# A helical minibinder against fission yeast Tum1

A tryptophan, the only aromatic residue in the site, sits among leucines and charged side chains on Tum1, a probable 3-mercaptopyruvate sulfurtransferase from Schizosaccharomyces pombe. An 81-residue minibinder meets this surface with its first two helices. All structures here are computer models, and the effects on binding are predicted from them rather than measured.

Target sequence: MFSVGKKISFILPIKGVLQKLKDNAQKTVLLDATWYLPTDTKNGKKEYLESRLPGAQYFDIDEAKDHKNPLPHMLPPADEFASYVGKLGIDRNTNVIIYDRKGFFSSPRVFWTFKVFGHEHVFLFPNAFNAWKTEGLELETGEPRTPKPVVYEGAKLNKDLVASFDDIVKVIESPDAAGVHIVDARAHERFLGNVPESRPGLASGHIPTSINIPFTETTAAGITAPKPEEDLEKVFSSHGLTDKSVPIITSCGSGVTASVLFAALKECGFKDVRVYDESWSGYGKRANEDSSLLATGP

Starting binder: DLTEVEKYIIMAYWMFELAREYLEEGKYDRALQLVNLALKYAHRAHELSKKYGHTDLAEEAKRMIEEIEKLRQEIEDAMQS

Here is the predicted structure of the unmutated complex.
Amino acid sequence: MFSVGKKISFILPIKGVLQKLKDNAQKTVLLDATWYLPTDTKNGKKEYLESRLPGAQYFDIDEAKDHKNPLPHMLPPADEFASYVGKLGIDRNTNVIIYDRKGFFSSPRVFWTFKVFGHEHVFLFPNAFNAWKTEGLELETGEPRTPKPVVYEGAKLNKDLVASFDDIVKVIESPDAAGVHIVDARAHERFLGNVPESRPGLASGHIPTSINIPFTETTAAGITAPKPEEDLEKVFSSHGLTDKSVPIITSCGSGVTASVLFAALKECGFKDVRVYDESWSGYGKRANEDSSLLATGP
Amino acid sequence: DLTEVEKYIIMAYWMFELAREYLEEGKYDRALQLVNLALKYAHRAHELSKKYGHTDLAEEAKRMIEEIEKLRQEIEDAMQS
């Protein structure tokens, strides 16, 4: 007979990355999406300028955003996304392979951003620097190349991958009728409401009806790589996520680690996954002013 | 063994193309660094393909070395002008 078709993974081991680099018919761009929390002493742009995978360009999550919105890391308008990636030499047919120095932390956010704007040739390379060095390949140092700008056509926001505050309200007002799981990627103590948020004006707690899967439950060796798919399925099933057809909305503090869950869920074949881009940065302000929006505890 | 030879062929080509891009930008020191890495990978591929008896890959690696050496000469010439 025939086997059920194996889904092609967008998470590439180094052999898959090398195969994409071999493809002369379609340009490949490596993206360094390294980003650190504001409280971290490290700086992703500075590290990129010191060393990178050969030929990599830097994608700055804090530059490629909606500058008119005070919330952190909000998706840019489609035309500004197109302009930004076009300056990196990326057009609609470019293979984009995204890594970050922590392994599997900020690169899923950039992956999600490309998917949101309809870019299908986008892939993740977890544990990139360790994998590169283990294969005996050298990093590039010194002044990075300046790509030739290209026109990026057809960027359009796909609402099927993004959740709004109104989408969240619909779920919490009618949870059984909505049939949607809201999944919070934040650390457990923040979900419970047991610690204050670092930003002023944000309530401590979580979205009513939501479940907590701290994103680190989906990663191995700290945050170096995602767990293998079979282990990811155990993580999700232990939290009641077994039906791959049920819609899921991921949330976190600002949309970065919610995208780690997005990637892990998609790898496991969940069909309808959206990221709540505002996350707690937006929701927590509203919940501070309206207690009907706030839950605490388990 | 065959996967190892192919890895170095892929990387030699990747570094070769990047070196050409840097040369076009006038970033000659960077182009020289990358073309030298391309040569390193191409020589490794040539040595391994001979060791494992893969004559077609050995011929490919030899052709790559020749092309990479031409590019290195172009870069060196540009550095002197």
């Amino acid at each position: 007979m025939f086997s059920v078709g194996k889904k092609i993974s967008f998470i590439l081991p180094i052999k898959g990355v090398l195969q994409k680099l071999k493809d002369n018919a379609q340009k490949t761009v490596l993206l360094d999406a390294t980003w650190y929390l504001p409280t971290d002493t490290k700086n992703g742009k500075k590290e990129y300028l010191e060393s990178r995978l050969p030929g990599a360009q830097y994608f700055d999550i804090d530059e490629a955003k909606d500058h008119k919105n005070p919330l952190p890391h909000m998706l840019p308008p489609a035309d500004e996304f197109a302009s930004y990636v076009g300056k990196l030499g990326i057009d609609r047919n470019t293979n984009v392979i995204i890594y970050d120095r922590k392994g599997f932390f900020s690169s899923p956010r950039v992956f999600w951003t490309f998917k949101v704007f309809g870019h299908e040739h986008v892939f993740l390379f977890p544990n990139a620097f360790n994998a590169w060095k283990t294969e005996g390949l050298e990093l590039e140092t010194g002044e990075p190349r300046t790509p030739k700008p290209v026109v990026y056509e057809g960027a359009k926001l796909n609402k099927d991958l993004v959740a709004s505050f109104d989408d969240i309200v619909k779920v919490i007002e009618s949870p059984d009728a909505a049939g949607v799981h809201i999944v919070d990627a934040r650390a457990h103590e923040r979900f419970l409401g047991n610690v204050p948020e670092s930003r002023p004006g944000l309530a401590s707690g979580h979205i009513p009806t939501s479940i907590n899967i701290p994103f680190t439950e989906t990663t191995a060796a700290g945050i170096t790589a995602p767990k293998p798919e079979e282990d990811l399925e155990k993580v999700f099933s232990s939290h009641g996520l077994t039906d791959k057809s049920v819609p899921i909305i991921t949330s976190c503090g600002s949309g970065v680690t919610a995208s780690v869950l997005f990637a892990a869920l998609k790898e496991c074949g969940f069909k309808d996954v959206r990221v709540y881009d505002e996350s707690w940065s937006g929701y927590g302000k509203r919940a501070n002013e309206d207690s009907s929006l706030l839950a605490t505890g388990p | 063994d065959l996967t190892e030879v192919e890895k170095y062929i892929i990387m030699a080509y990747w570094m070769f193309e990047l070196a050409r891009e840097y040369l076009e930008e006038g970033k000659y020191d960077r182009a020289l660094q990358l073309v030298n890495l391309a040569l390193k990978y191409a020589h490794r591929a040539h040595e391994l393909s001979k060791k494992y008896g893969h004559t077609d890959l050995a011929e490919e690696a030899k052709r790559m070395i020749e092309e990479i050496e031409k590019l290195r000469q172009e870069i060196e010439d540009a550095m002197q002008s």

Each mutant is made from, and compared with, the working design, meaning the best so far. Target residues are labelled as such; all others belong to the binder.

## The middle of helix 1

The first mutant combines Y13->E and M15->L. Y13 lies against target N24 and hydrogen-bonds to it, while M15 rests on target P54. Predicted affinity probably decreases, and neither replacement is kept. L15 still covers the proline, but E13 only grazes the asparagine, so losing the tyrosine's reach may be the cost.

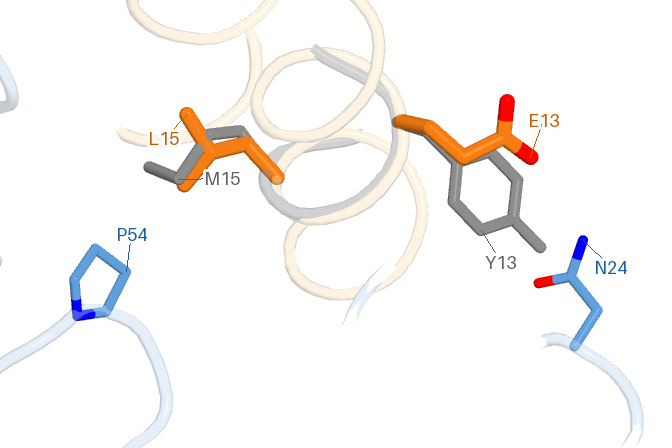
Y13->E and M15->L beside target N24 and P54, with old side chains gray, new ones orange and target residues blue. Dashes in these pictures mark polar contacts in a single prediction; the text counts only contacts that most of the models share.

Next, M15->L comes with L18->F, replacing a leucine that touches target P54 and G55. Predicted binding is about the same, and the starting design stays. F18 keeps the glycine contact and trades the proline for target R145, apparently a roughly even exchange.

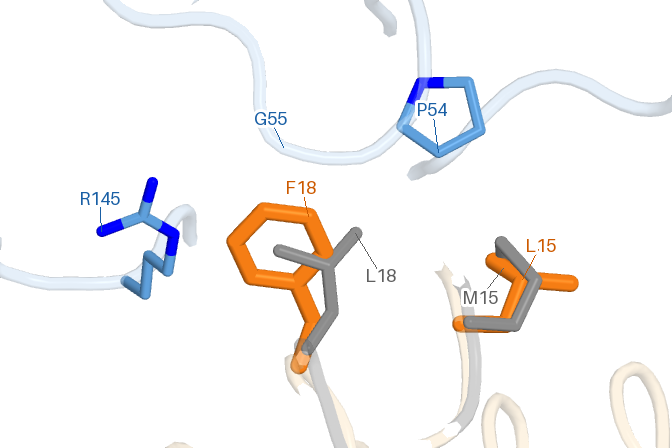
L18->F and M15->L with target P54, G55 and R145.

## The N-terminal end of helix 1

K7->R now accompanies M15->L. K7 lies against target L18 and E135, forming a salt bridge with that glutamate and a hydrogen bond to its backbone. The mutant is predicted to bind far worse and is dropped. R7 retains the packing and salt bridge but loses the hydrogen bond, suggesting that its broad guanidinium group cannot sit where lysine's compact amino group does.

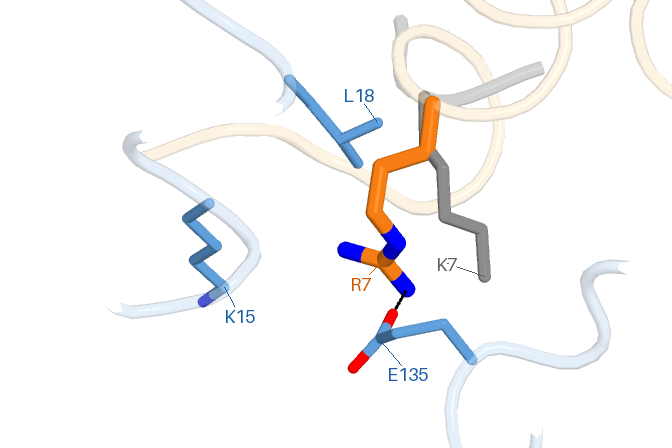
K7->R with target K15, L18 and E135.

Another mutant pairs M15->L with E6->Y, at a position with no lasting target contact. Predicted affinity decreases sharply, so the pair is discarded. Y6 finds no partner either. The distant salt bridge from R30 to target E140 disappears, but the local contacts do not explain the result.

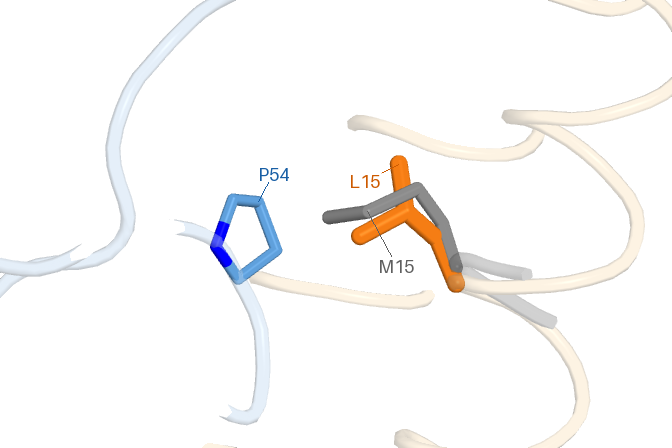
M15->L against target P54.

T3->M and E4->R are then tried with M15->L. T3 only brushes target K15, and E4 has no steady partner. Predicted affinity increases, and all three enter the working design. M3 now packs against target K15, plausibly along the lysine's hydrocarbon stem. Elsewhere, Y8 gains contact with target L137, and binder L18 with target R145. This mutant alone cannot divide the credit.

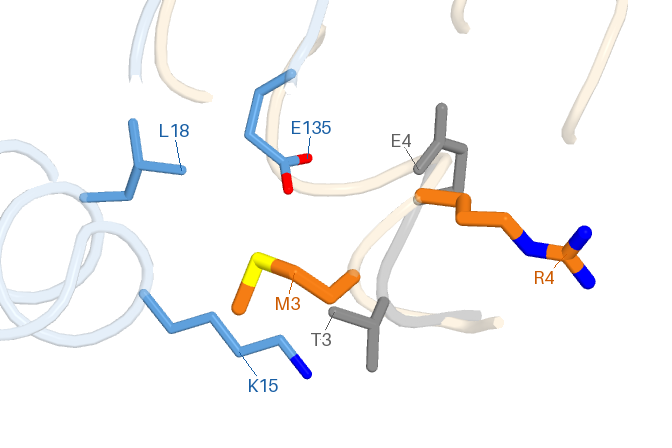
T3->M and E4->R with target K15, L18 and E135.

M3->L and R4->E change the methionine resting on target K15 and its unpartnered neighbor. This version is predicted to bind worse and is set aside. L3 still touches the lysine, but Y8 leaves target L137. A branched side chain may fit less well than flexible methionine, though the charge reversal could contribute.

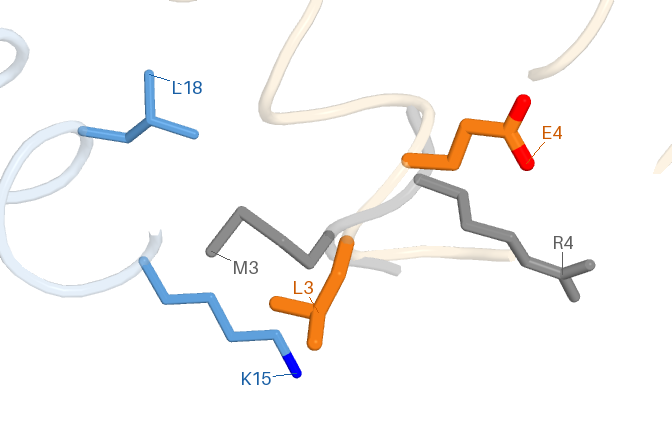
M3->L and R4->E near target K15 and L18.

## Along helices 1 and 2

The reversions M3->T and R4->E are combined with Y41->F. On helix 2, Y41 leans on target L137 and hydrogen-bonds to the backbone of target E138. Predicted affinity decreases, leaving the working design in place. The binder adopts a different pose, with none of the three new residues in steady contact. The missing hydroxyl may have been an anchor, but M3 is lost too.

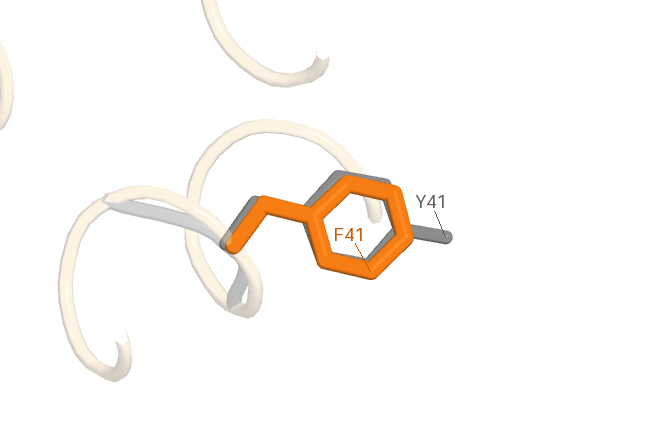
Y41->F, with the earlier binder superimposed on the mutant.

The same two reversions come with I10->M, replacing an isoleucine nestled among target L18, L21 and K22. The mutant is predicted to bind far worse and is rejected. It has no reliable modelled placement, so its contacts cannot be read. Isoleucine's compact shape may matter on this largely nonpolar patch, although the replacement is not tested alone.

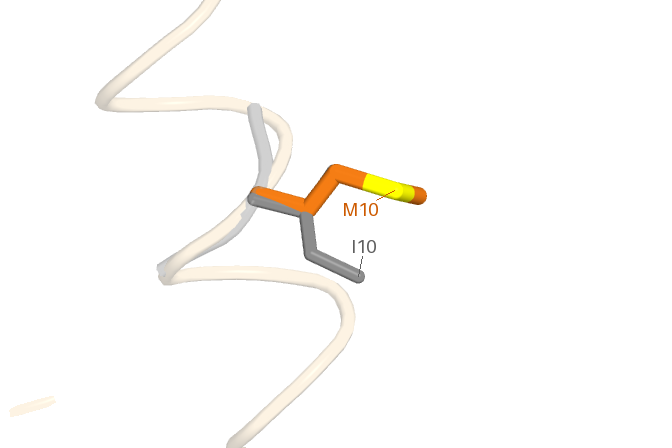
I10->M, with the earlier binder superimposed on the mutant.

M3->T and R4->E next join E17->D, which shortens a side chain with no steady partner. Predicted binding is probably worse, and nothing is carried forward. None of the new residues holds a contact, and the lost packing on target K15 offers a likelier explanation than the aspartate.

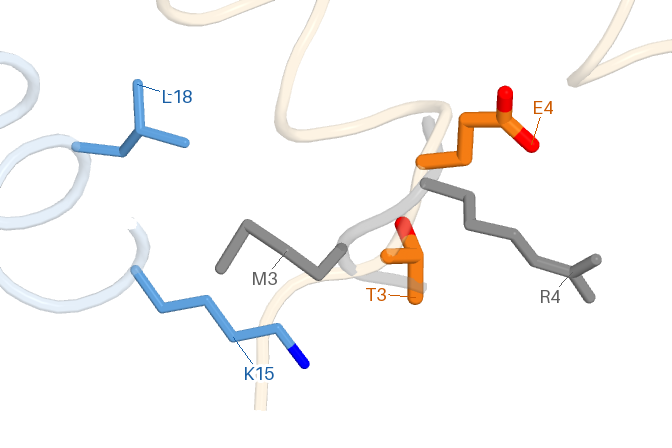
M3->T and R4->E near target K15 and L18.

E17->L, L34->M and M64->L alter all three helices. Of the old residues, L34 skims target E140 and the others have no regular contact. Predicted affinity increases slightly, and this becomes the working design. M34 settles against that glutamate, while L17 and L64 make no steady contact in this model. Methionine's extra length may help, but its effect is not isolated.

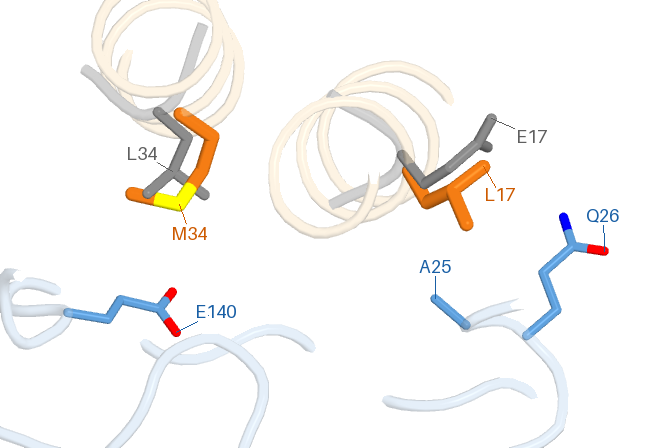
L34->M and E17->L with target A25, Q26 and E140.

## The ends of the interface and the surface beyond

K7->E and E25->H change opposite ends of helix 1. K7 bonds to target E135, while E25 touches target R145 and T146 and hydrogen-bonds to the threonine's backbone. A large decrease in predicted affinity rules the pair out. No dependable pose emerges. Repulsion between E7 and target E135 is a reasonable suspect, though H25 may share the blame.

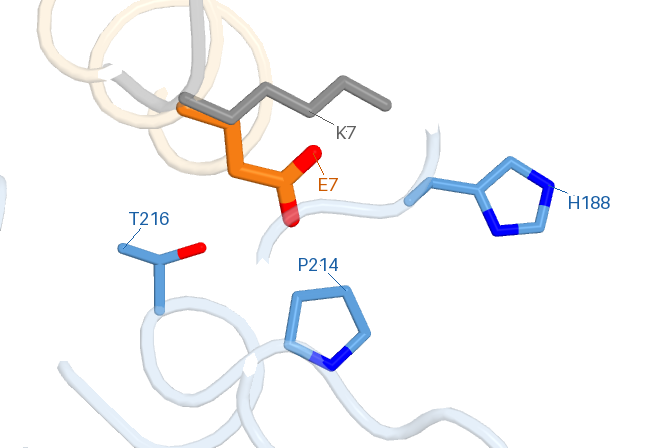
K7->E with target H188, P214 and T216, the earlier binder superimposed on the mutant.

R4->E and R72->L remove two arginines, neither in steady contact with the target. Predicted affinity is essentially unchanged, and the working design stands. E4 sits near the like-charged target E135, while K7 gains packing on target L18, E135 and L137, effects that may offset each other. L72, on helix 3, has no partner.

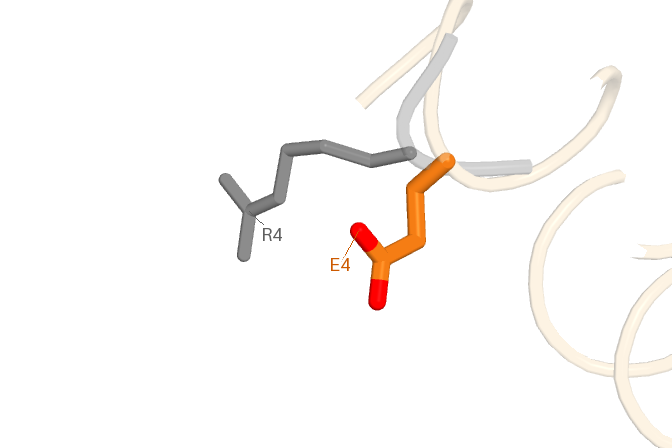
A close-up of R4->E.

R72->L is then paired with M3->T, replacing the methionine that lies on target K15. The mutant is predicted to bind worse and is not kept. T3 fails to hold that contact. Because R72->L is tolerated in the preceding mutant, losing methionine is the likely cause.

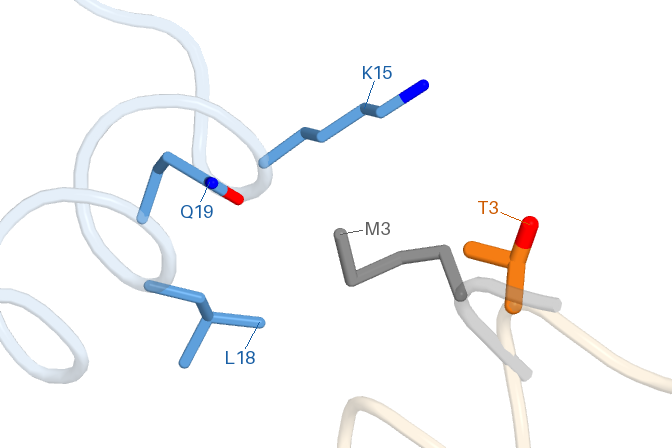
M3->T with target K15, L18 and Q19.

R4->E, R20->E and R72->L replace three arginines that lack steady target partners. This mutant is predicted to bind slightly better, and all three are adopted. E4 again lies near target E135, and K7 gains the same packing. Only R20->E distinguishes it from the neutral pair above, yet E20 makes no steady contact. The contacts leave the gain unexplained; a longer-range charge effect is possible.

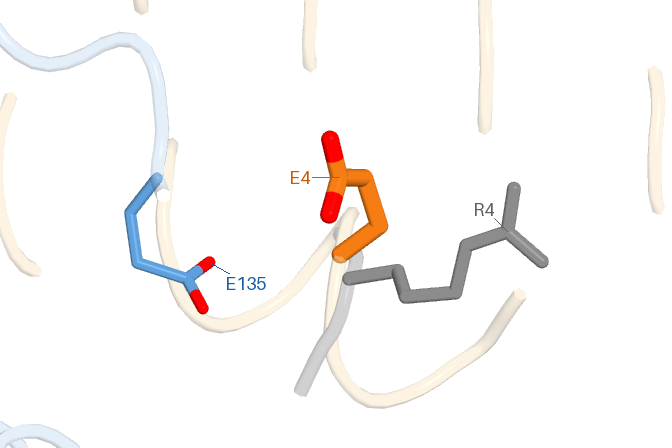
R4->E beside target E135.

## The whole interface

That last mutant is the best design overall, and is predicted to bind far better than the start, with a confidently modelled interface. It carries T3->M, M15->L, E17->L, R20->E, L34->M, M64->L and R72->L, with position 4 back at glutamate.

Final binder: DLMEVEKYIIMAYWLFLLAEEYLEEGKYDRALQMVNLALKYAHRAHELSKKYGHTDLAEEAKRLIEEIEKLLQEIEDAMQS

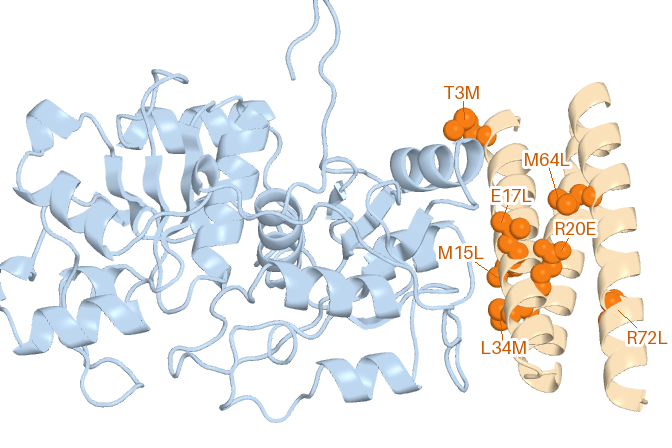
The final complex, with the target pale blue, the binder pale orange and side chains that differ from the start as orange spheres.

The predictions favor a nonpolar stripe along helix 1. It begins with methionine at position 3 against target K15, continues with I10 on target L18 and L21, and places M11 on target W132 and L137. Further along, W14 meets target L21 and L30, L17 reaches target A25 and Q26 in the final model, and leucines 15 and 18 cover target P54. Phenylalanine also appears tolerated at 18, and methionine suits position 34 on helix 2.

Around this stripe, the models favor polar groups that reach the target's backbone and acidic side chains: lysine at 7 for target E135, tyrosine at 41 and lysine at 40 for target E138, and Y22, E25, K27 and R30 along the target loop from E140 to T146. Several of these contacts, like those of M11 and W14, are never tested by replacement.

The predictions argue against arginine or glutamate at 7, threonine or leucine at 3, tyrosine at 6, methionine at 10, phenylalanine at 41 and probably glutamate at 13, although each warning comes from mutants carrying more than one replacement.